Nanobody design against the KH-like domain of GTPase Der

The target was the KH-like domain of the GTPase Der from Parvibaculum lavamentivorans.

Target sequence: ARVPTARLNRWMQEAVSRHQPPAAHGRPVNLKYISQVKSRPPTFAVFSSRADDVPTSYRRYLVNGLRETFDLPGVPIRLFMRKTH

Starting nanobody, numbered sequentially along the chain: QVQLQESGGGLVQPGGSLRLSCIASGRTFDSLDFGWFRQVPGKERTFVSGIDAIDGSTYYVNSVKGRFTISRDRAKNTVYLQMNSLKPEDTAVYYCAALDPRRIRLYWGQGTQVTVSS

Every structure and outcome described here was a computed prediction, not an experimental measurement.

The first trial logged Ile104Thr in CDR3, with the starting design as the reference. Predicted affinity for the target: sharply worsened. Ile104 had rested against Val37, Phe80 and Arg82 on the target's strands, with a backbone hydrogen bond to Arg82. The mutant could not be placed reliably on the target. Threonine keeps isoleucine's branching but is smaller and polar, so it probably filled this largely hydrophobic site poorly.

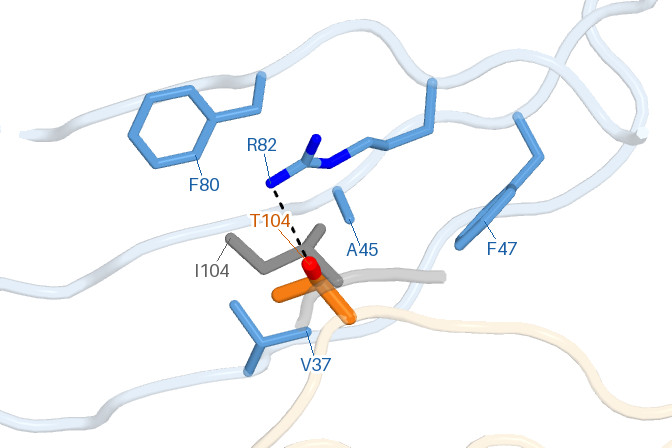
Ile104Thr beside target Val37, Phe80 and Arg82, with the old side chain in gray, the new one in orange and target residues in blue. Only one of the repeated predictions is pictured each time, with dashes for its possible hydrogen bonds; some don't hold up in repeat predictions, and the text doesn't count them.

In the second trial, Asp52Asn and Tyr59Ser in CDR2, with Pro101Tyr in CDR3, made predicted binding much weaker. Asp52 had formed a salt bridge with target Arg2 and hydrogen bonds with Thr5, whereas neutral asparagine only grazed them. Position 59 exchanged contact with target Asn9 for Thr5 while keeping Ala6, and Tyr101 lay against target Val37 as proline had. Binder Asp33 also lost its salt bridge to Arg2, and Ile104 left Val37. Removing the negative charge was a plausible cause, but the mutations were not tested separately.

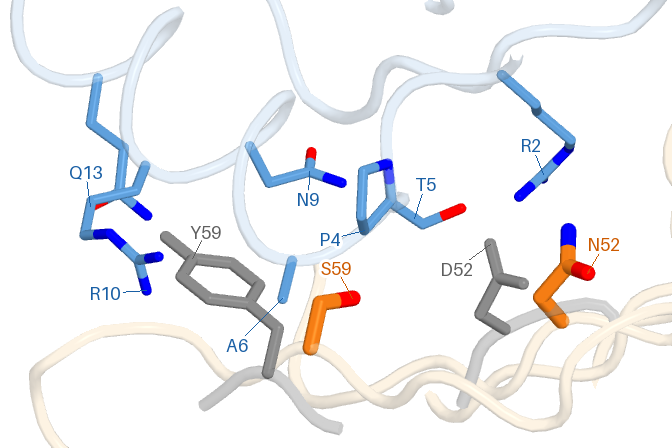
Tyr59Ser and Asp52Asn near target Arg2, Thr5, Ala6 and Asn9.

Following Asp52Glu, Leu99Phe and Arg105Glu in the third trial, predicted binding was enhanced, and this variant became the reference. The pose shifted. Glu52 gave up the Arg2 salt bridge but packed against target Pro4 and Thr5 and hydrogen-bonded to the backbone of Thr5 and Ala6. Exposed backbone amides at the start of a helix are natural partners for a carboxylate. In CDR3, Leu99 had touched only target Phe47, while the broader phenylalanine also covered Tyr33, Ser35 and Val37. Arg105 had hardly met the target, and Glu105 made no lasting contact. The framework gained packing against target Ala6 and Gln13, although binder Glu44 lost its salt bridge to Lys32. The gain belonged to the mutations as a set.

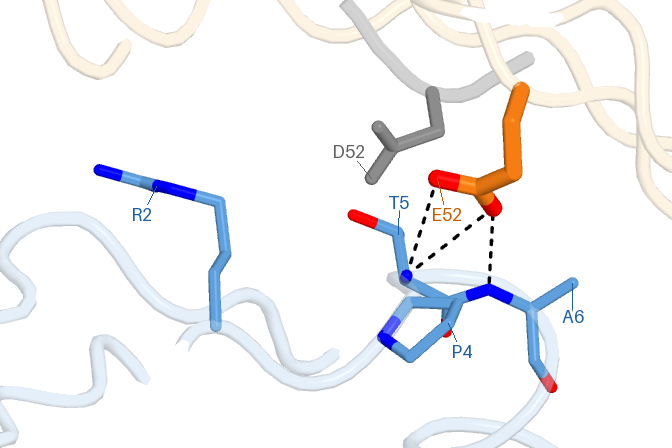
Asp52Glu beside target Arg2, Pro4, Thr5 and Ala6.

The fourth trial logged Glu52Asp, Arg103Ser and Ile104Glu. Predicted affinity: much worse, with no dependable model of the complex. Binder Arg103 had only brushed target Arg82, so it had little direct contact to lose. The other mutations shortened the side chain reaching the target helix and put a charge against target Val37 and Phe80. Burying that charge was probably costly despite the nearby Arg82, though its share could not be separated.

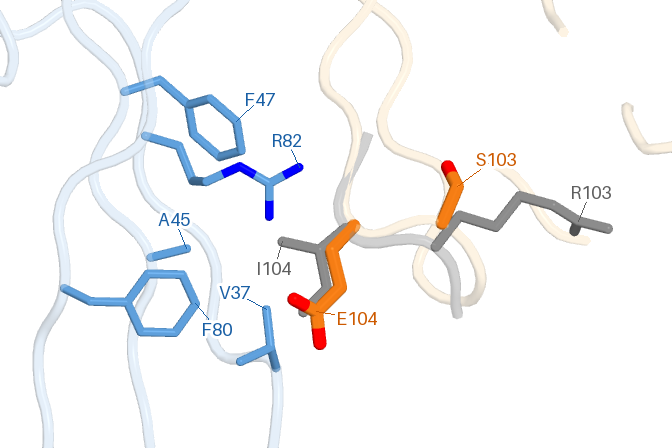
Ile104Glu and Arg103Ser, laid onto the reference pose, near target Val37, Phe80 and Arg82.

In the fifth trial, Asp33Glu in CDR1, Gly50Val in CDR2 and Ile104Ser made predicted binding far weaker. Binder Glu33 kept the hydrogen bond to target Thr5 and added packing there, and Val50 also met Thr5. However, Glu52 lost its packing on Pro4 and Thr5 and its bond to the Ala6 backbone. Ser104 made only glancing contacts where isoleucine had sat firmly. Crowding around Thr5 and an underfilled hydrophobic site could both have contributed.

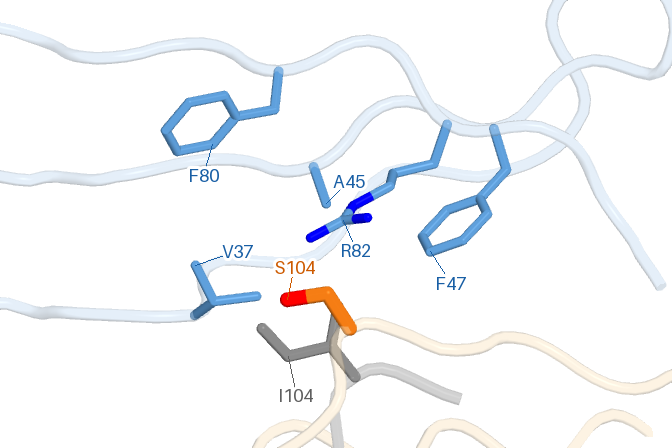
Ile104Ser facing target Val37, Phe47, Phe80 and Arg82.

Following Phe99Leu alone in the sixth trial, predicted binding was greatly reduced, and no convincing pose emerged. The reversion removed the ring that had spanned target Tyr33, Ser35, Val37 and Phe47. Leucine had served in the starting design, so the result suggested that the shifted pose had come to depend on phenylalanine's wider, flatter surface.

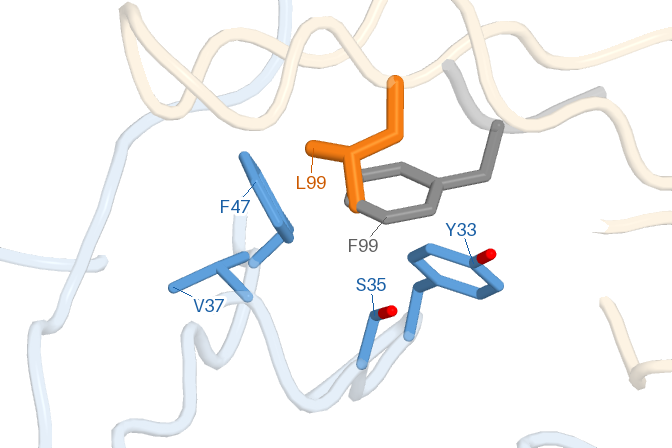
Phe99Leu over target Tyr33, Ser35, Val37 and Phe47.

The seventh trial logged Leu106Val in CDR3. Predicted affinity: substantially worsened. Leu106 had nestled against the target's Tyr33 and Phe47 rings and loop residue Thr84, and the mutant had no well-defined placement. Valine is also hydrophobic, but it is shorter and branches nearer the backbone, so it probably could not reproduce that fit.

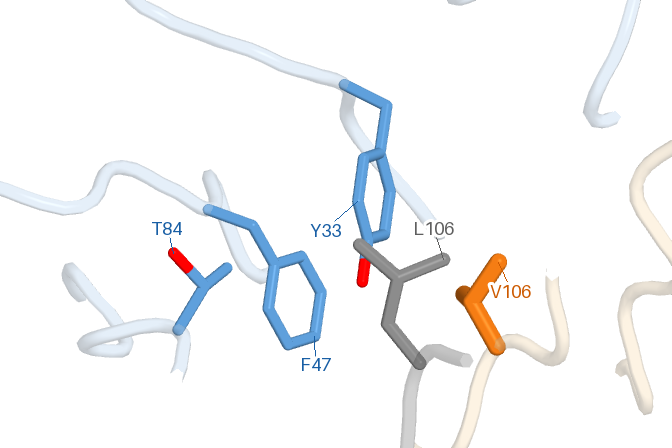
Leu106Val next to target Tyr33, Phe47 and Thr84.

In the eighth trial, Ile104Phe made predicted binding much weaker. The ring still touched target Val37, but the packing against Phe80 and Arg82 disappeared, as did the backbone hydrogen bond to Arg82. Together with the threonine result, this suggested that the site needed a particular shape as well as a nonpolar side chain.

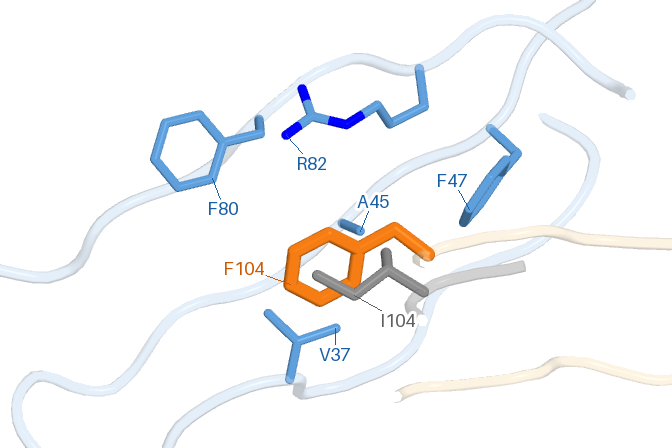
Ile104Phe among target Val37, Phe80 and Arg82.

Following Glu52Val, Phe99Leu and Leu106Tyr in the ninth trial, predicted binding was severely reduced, and the binder's position became uncertain. Valine had no carboxylate to offer the target's Thr5 and Ala6 backbone, and tyrosine brought a bulky ring to the site beside target Tyr33 and Phe47. Since Phe99Leu had been very damaging alone, the result said little about the other mutations, except that they did not rescue it.

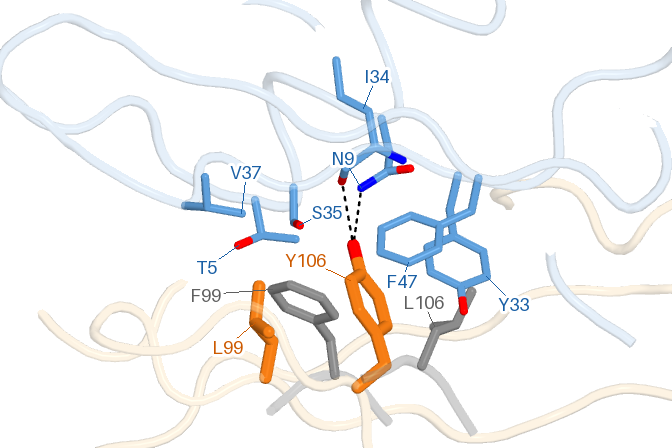
Leu106Tyr and Phe99Leu near target Tyr33, Ser35, Val37 and Phe47.

The tenth trial logged Gly50Tyr, Phe99Tyr and Leu106Ile. Predicted affinity: far worse, again without a trustworthy pose. The mutations placed a large ring where glycine had skimmed target Ala6, added a hydroxyl to the ring lying on the target's strands, and moved the branch point of the side chain touching target Tyr33 and Phe47. Any of these could have disturbed a close fit.

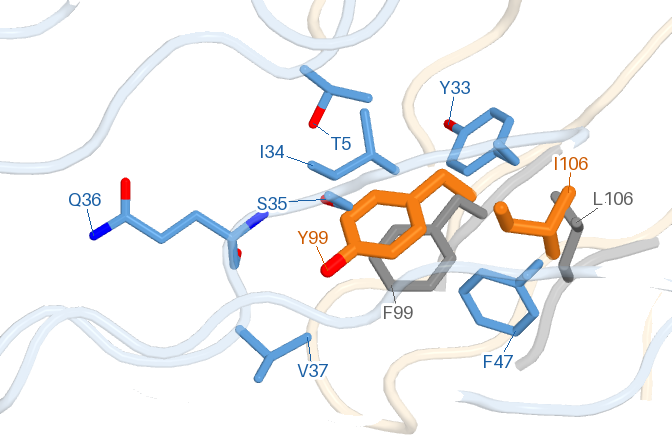
Phe99Tyr and Leu106Ile, laid onto the reference pose, near target Tyr33, Ser35, Val37 and Phe47.

In the eleventh trial, Gly50Leu made predicted binding weaker. Leucine packed against target Thr5 and Ala6, where glycine had made almost no contact. In exchange, binder Asp33 lost its hydrogen bond to Thr5, and the binder's framework Phe47 lost its packing on Arg10 and its backbone bond to Gln13. The added bulk seemed to push the binder out of its seat along the target helix.

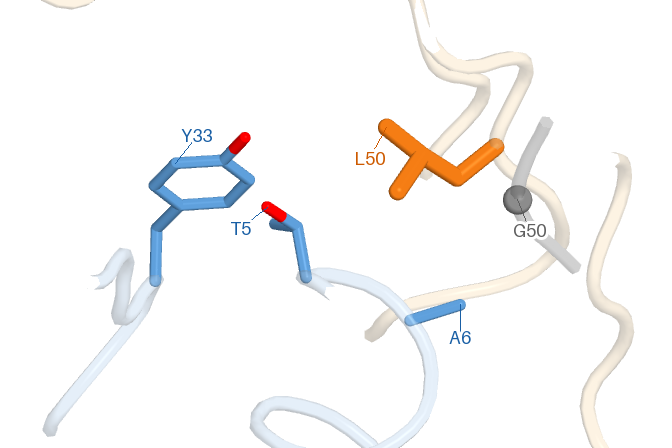
Gly50Leu beside target Thr5, Ala6 and Tyr33.

Following Leu106Phe in the twelfth trial, predicted binding was strongly reduced, and the complex could not be modelled with confidence. An aromatic ring might have looked a good partner for target Tyr33 and Phe47. Yet both a larger and a smaller hydrophobic residue had now fared badly here, which pointed to a space closely matched to leucine.

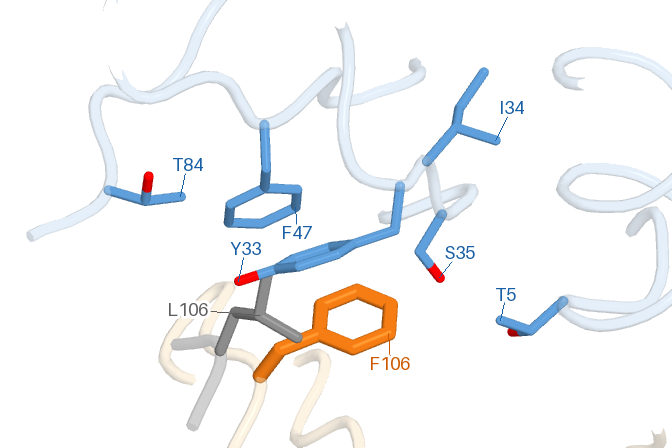
Leu106Phe near target Tyr33, Phe47 and Thr84.

The thirteenth trial logged Gly50Ser. Predicted affinity: worsened. Serine, like glycine, only brushed target Ala6, and the contacts did not explain the loss. As leucine had also been unfavorable, the position may have needed glycine's minimal size or its backbone freedom.

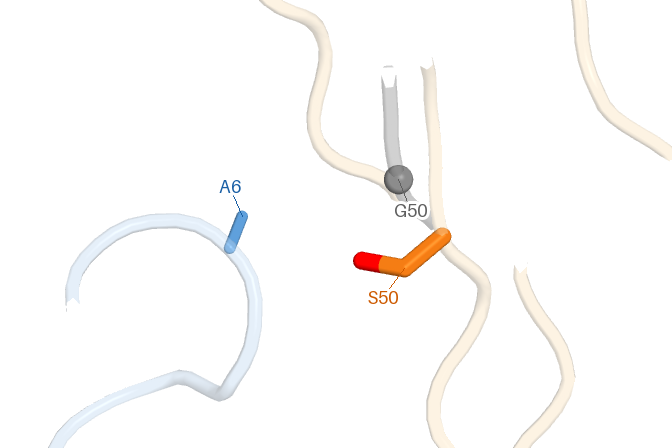
Gly50Ser beside target Ala6.

In the fourteenth trial, Glu52Lys made predicted binding far weaker. Glutamate's packing and its hydrogen bonds to the target's Thr5 and Ala6 backbone were gone, and lysine brought a positive charge close to target Arg2. Binder Asp33 lost its bond to Thr5, and binder Phe47 let go of Arg10 and Gln13, while Tyr107 gained a contact with target His85. Charge repulsion and the missing hydrogen-bond acceptor probably both mattered.

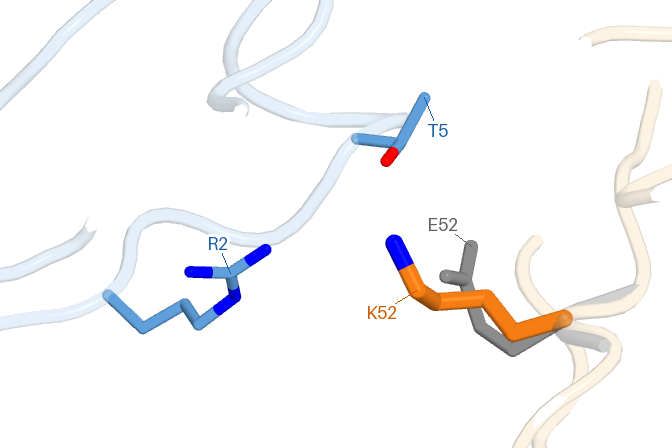
Glu52Lys near target Arg2 and Thr5, with the reference binder laid onto the variant's pose.

Following Leu106Arg in the fifteenth trial, predicted binding was greatly reduced, with no credible pose. A long, charged side chain replaced the compact hydrocarbon that had fitted against target Tyr33, Phe47 and Thr84. Arginine can pair with aromatic rings, but here it probably mismatched the shape of the site and was costly to strip of water.

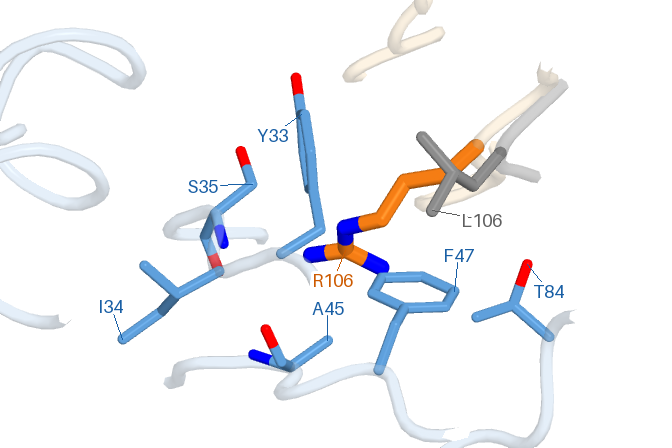
Leu106Arg, laid onto the reference pose, near target Tyr33, Phe47 and Thr84.

The sixteenth trial logged Tyr59Gly. Predicted affinity: improved, and the variant became the reference. Tyr59 had lain against target Pro4, Ala6 and Arg7, whereas glycine scarcely reached Ala6. Elsewhere, the binder's framework Glu44 gained a hydrogen bond to target Asn30. The lost packing did not explain the gain. Removing the ring may have let the binder settle more comfortably, but that remained an inference.

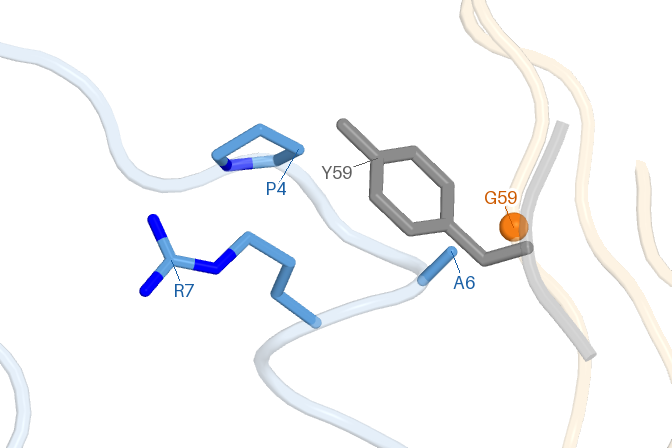
Tyr59Gly beside target Pro4, Ala6 and Arg7.

In the seventeenth trial, Glu52Asn, Gly59Lys and Ile104Leu made predicted binding much weaker and left the pose unresolved. In the new reference, Glu52 had formed a salt bridge with target Arg2 alongside its backbone bonds, and asparagine removed the necessary charge. Lys59 added bulk and positive charge near an arginine-bearing target helix, while Leu104 altered the branching against target Val37, Phe80 and Arg82. No single mutation could be blamed.

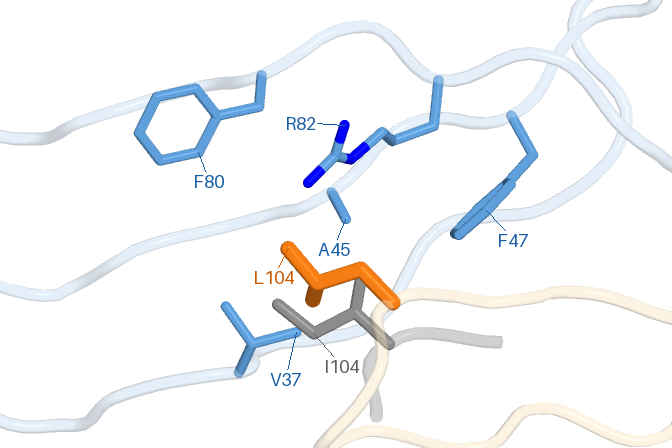
Ile104Leu facing target Val37, Phe80 and Arg82.

The best design overall came from the sixteenth trial and carried Asp52Glu, Tyr59Gly, Leu99Phe and Arg105Glu. It was predicted to bind far better than the starting nanobody, with a confidently modelled interface.

Final sequence: QVQLQESGGGLVQPGGSLRLSCIASGRTFDSLDFGWFRQVPGKERTFVSGIEAIDGSTGYVNSVKGRFTISRDRAKNTVYLQMNSLKPEDTAVYYCAAFDPRRIELYWGQGTQVTVSS

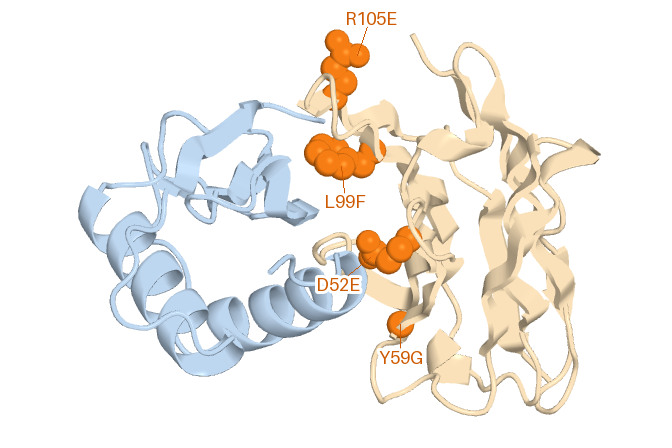
The final complex, with the target in pale blue, the binder in pale orange and the side chains that differ from the start as orange spheres.

On the target's strands, the predictions favored closely fitted hydrophobic side chains from CDR3. These were Phe99 across target Tyr33, Ser35, Val37 and Phe47, Ile104 against Val37, Phe80 and Arg82, and Leu106 against Tyr33, Phe47 and Thr84. Every single substitution tried at these positions in place of those residues sharply lowered predicted binding, including hydrophobic ones, so shape appeared to matter as much as chemistry.

Around the start of the target helix, the predictions favored acidic residues and little bulk. Binder Glu52 engaged the Thr5 and Ala6 backbone and, with Asp33, paired with Arg2, while glycine was preferred at binder positions 50 and 59. The framework supplied further contacts, notably binder Phe47 along the helix and Glu44 at target Asn30, though these were never mutated. The models argued against a positive charge at position 52, a side chain at position 50, and polar, charged or differently sized replacements for the hydrophobic CDR3 anchors.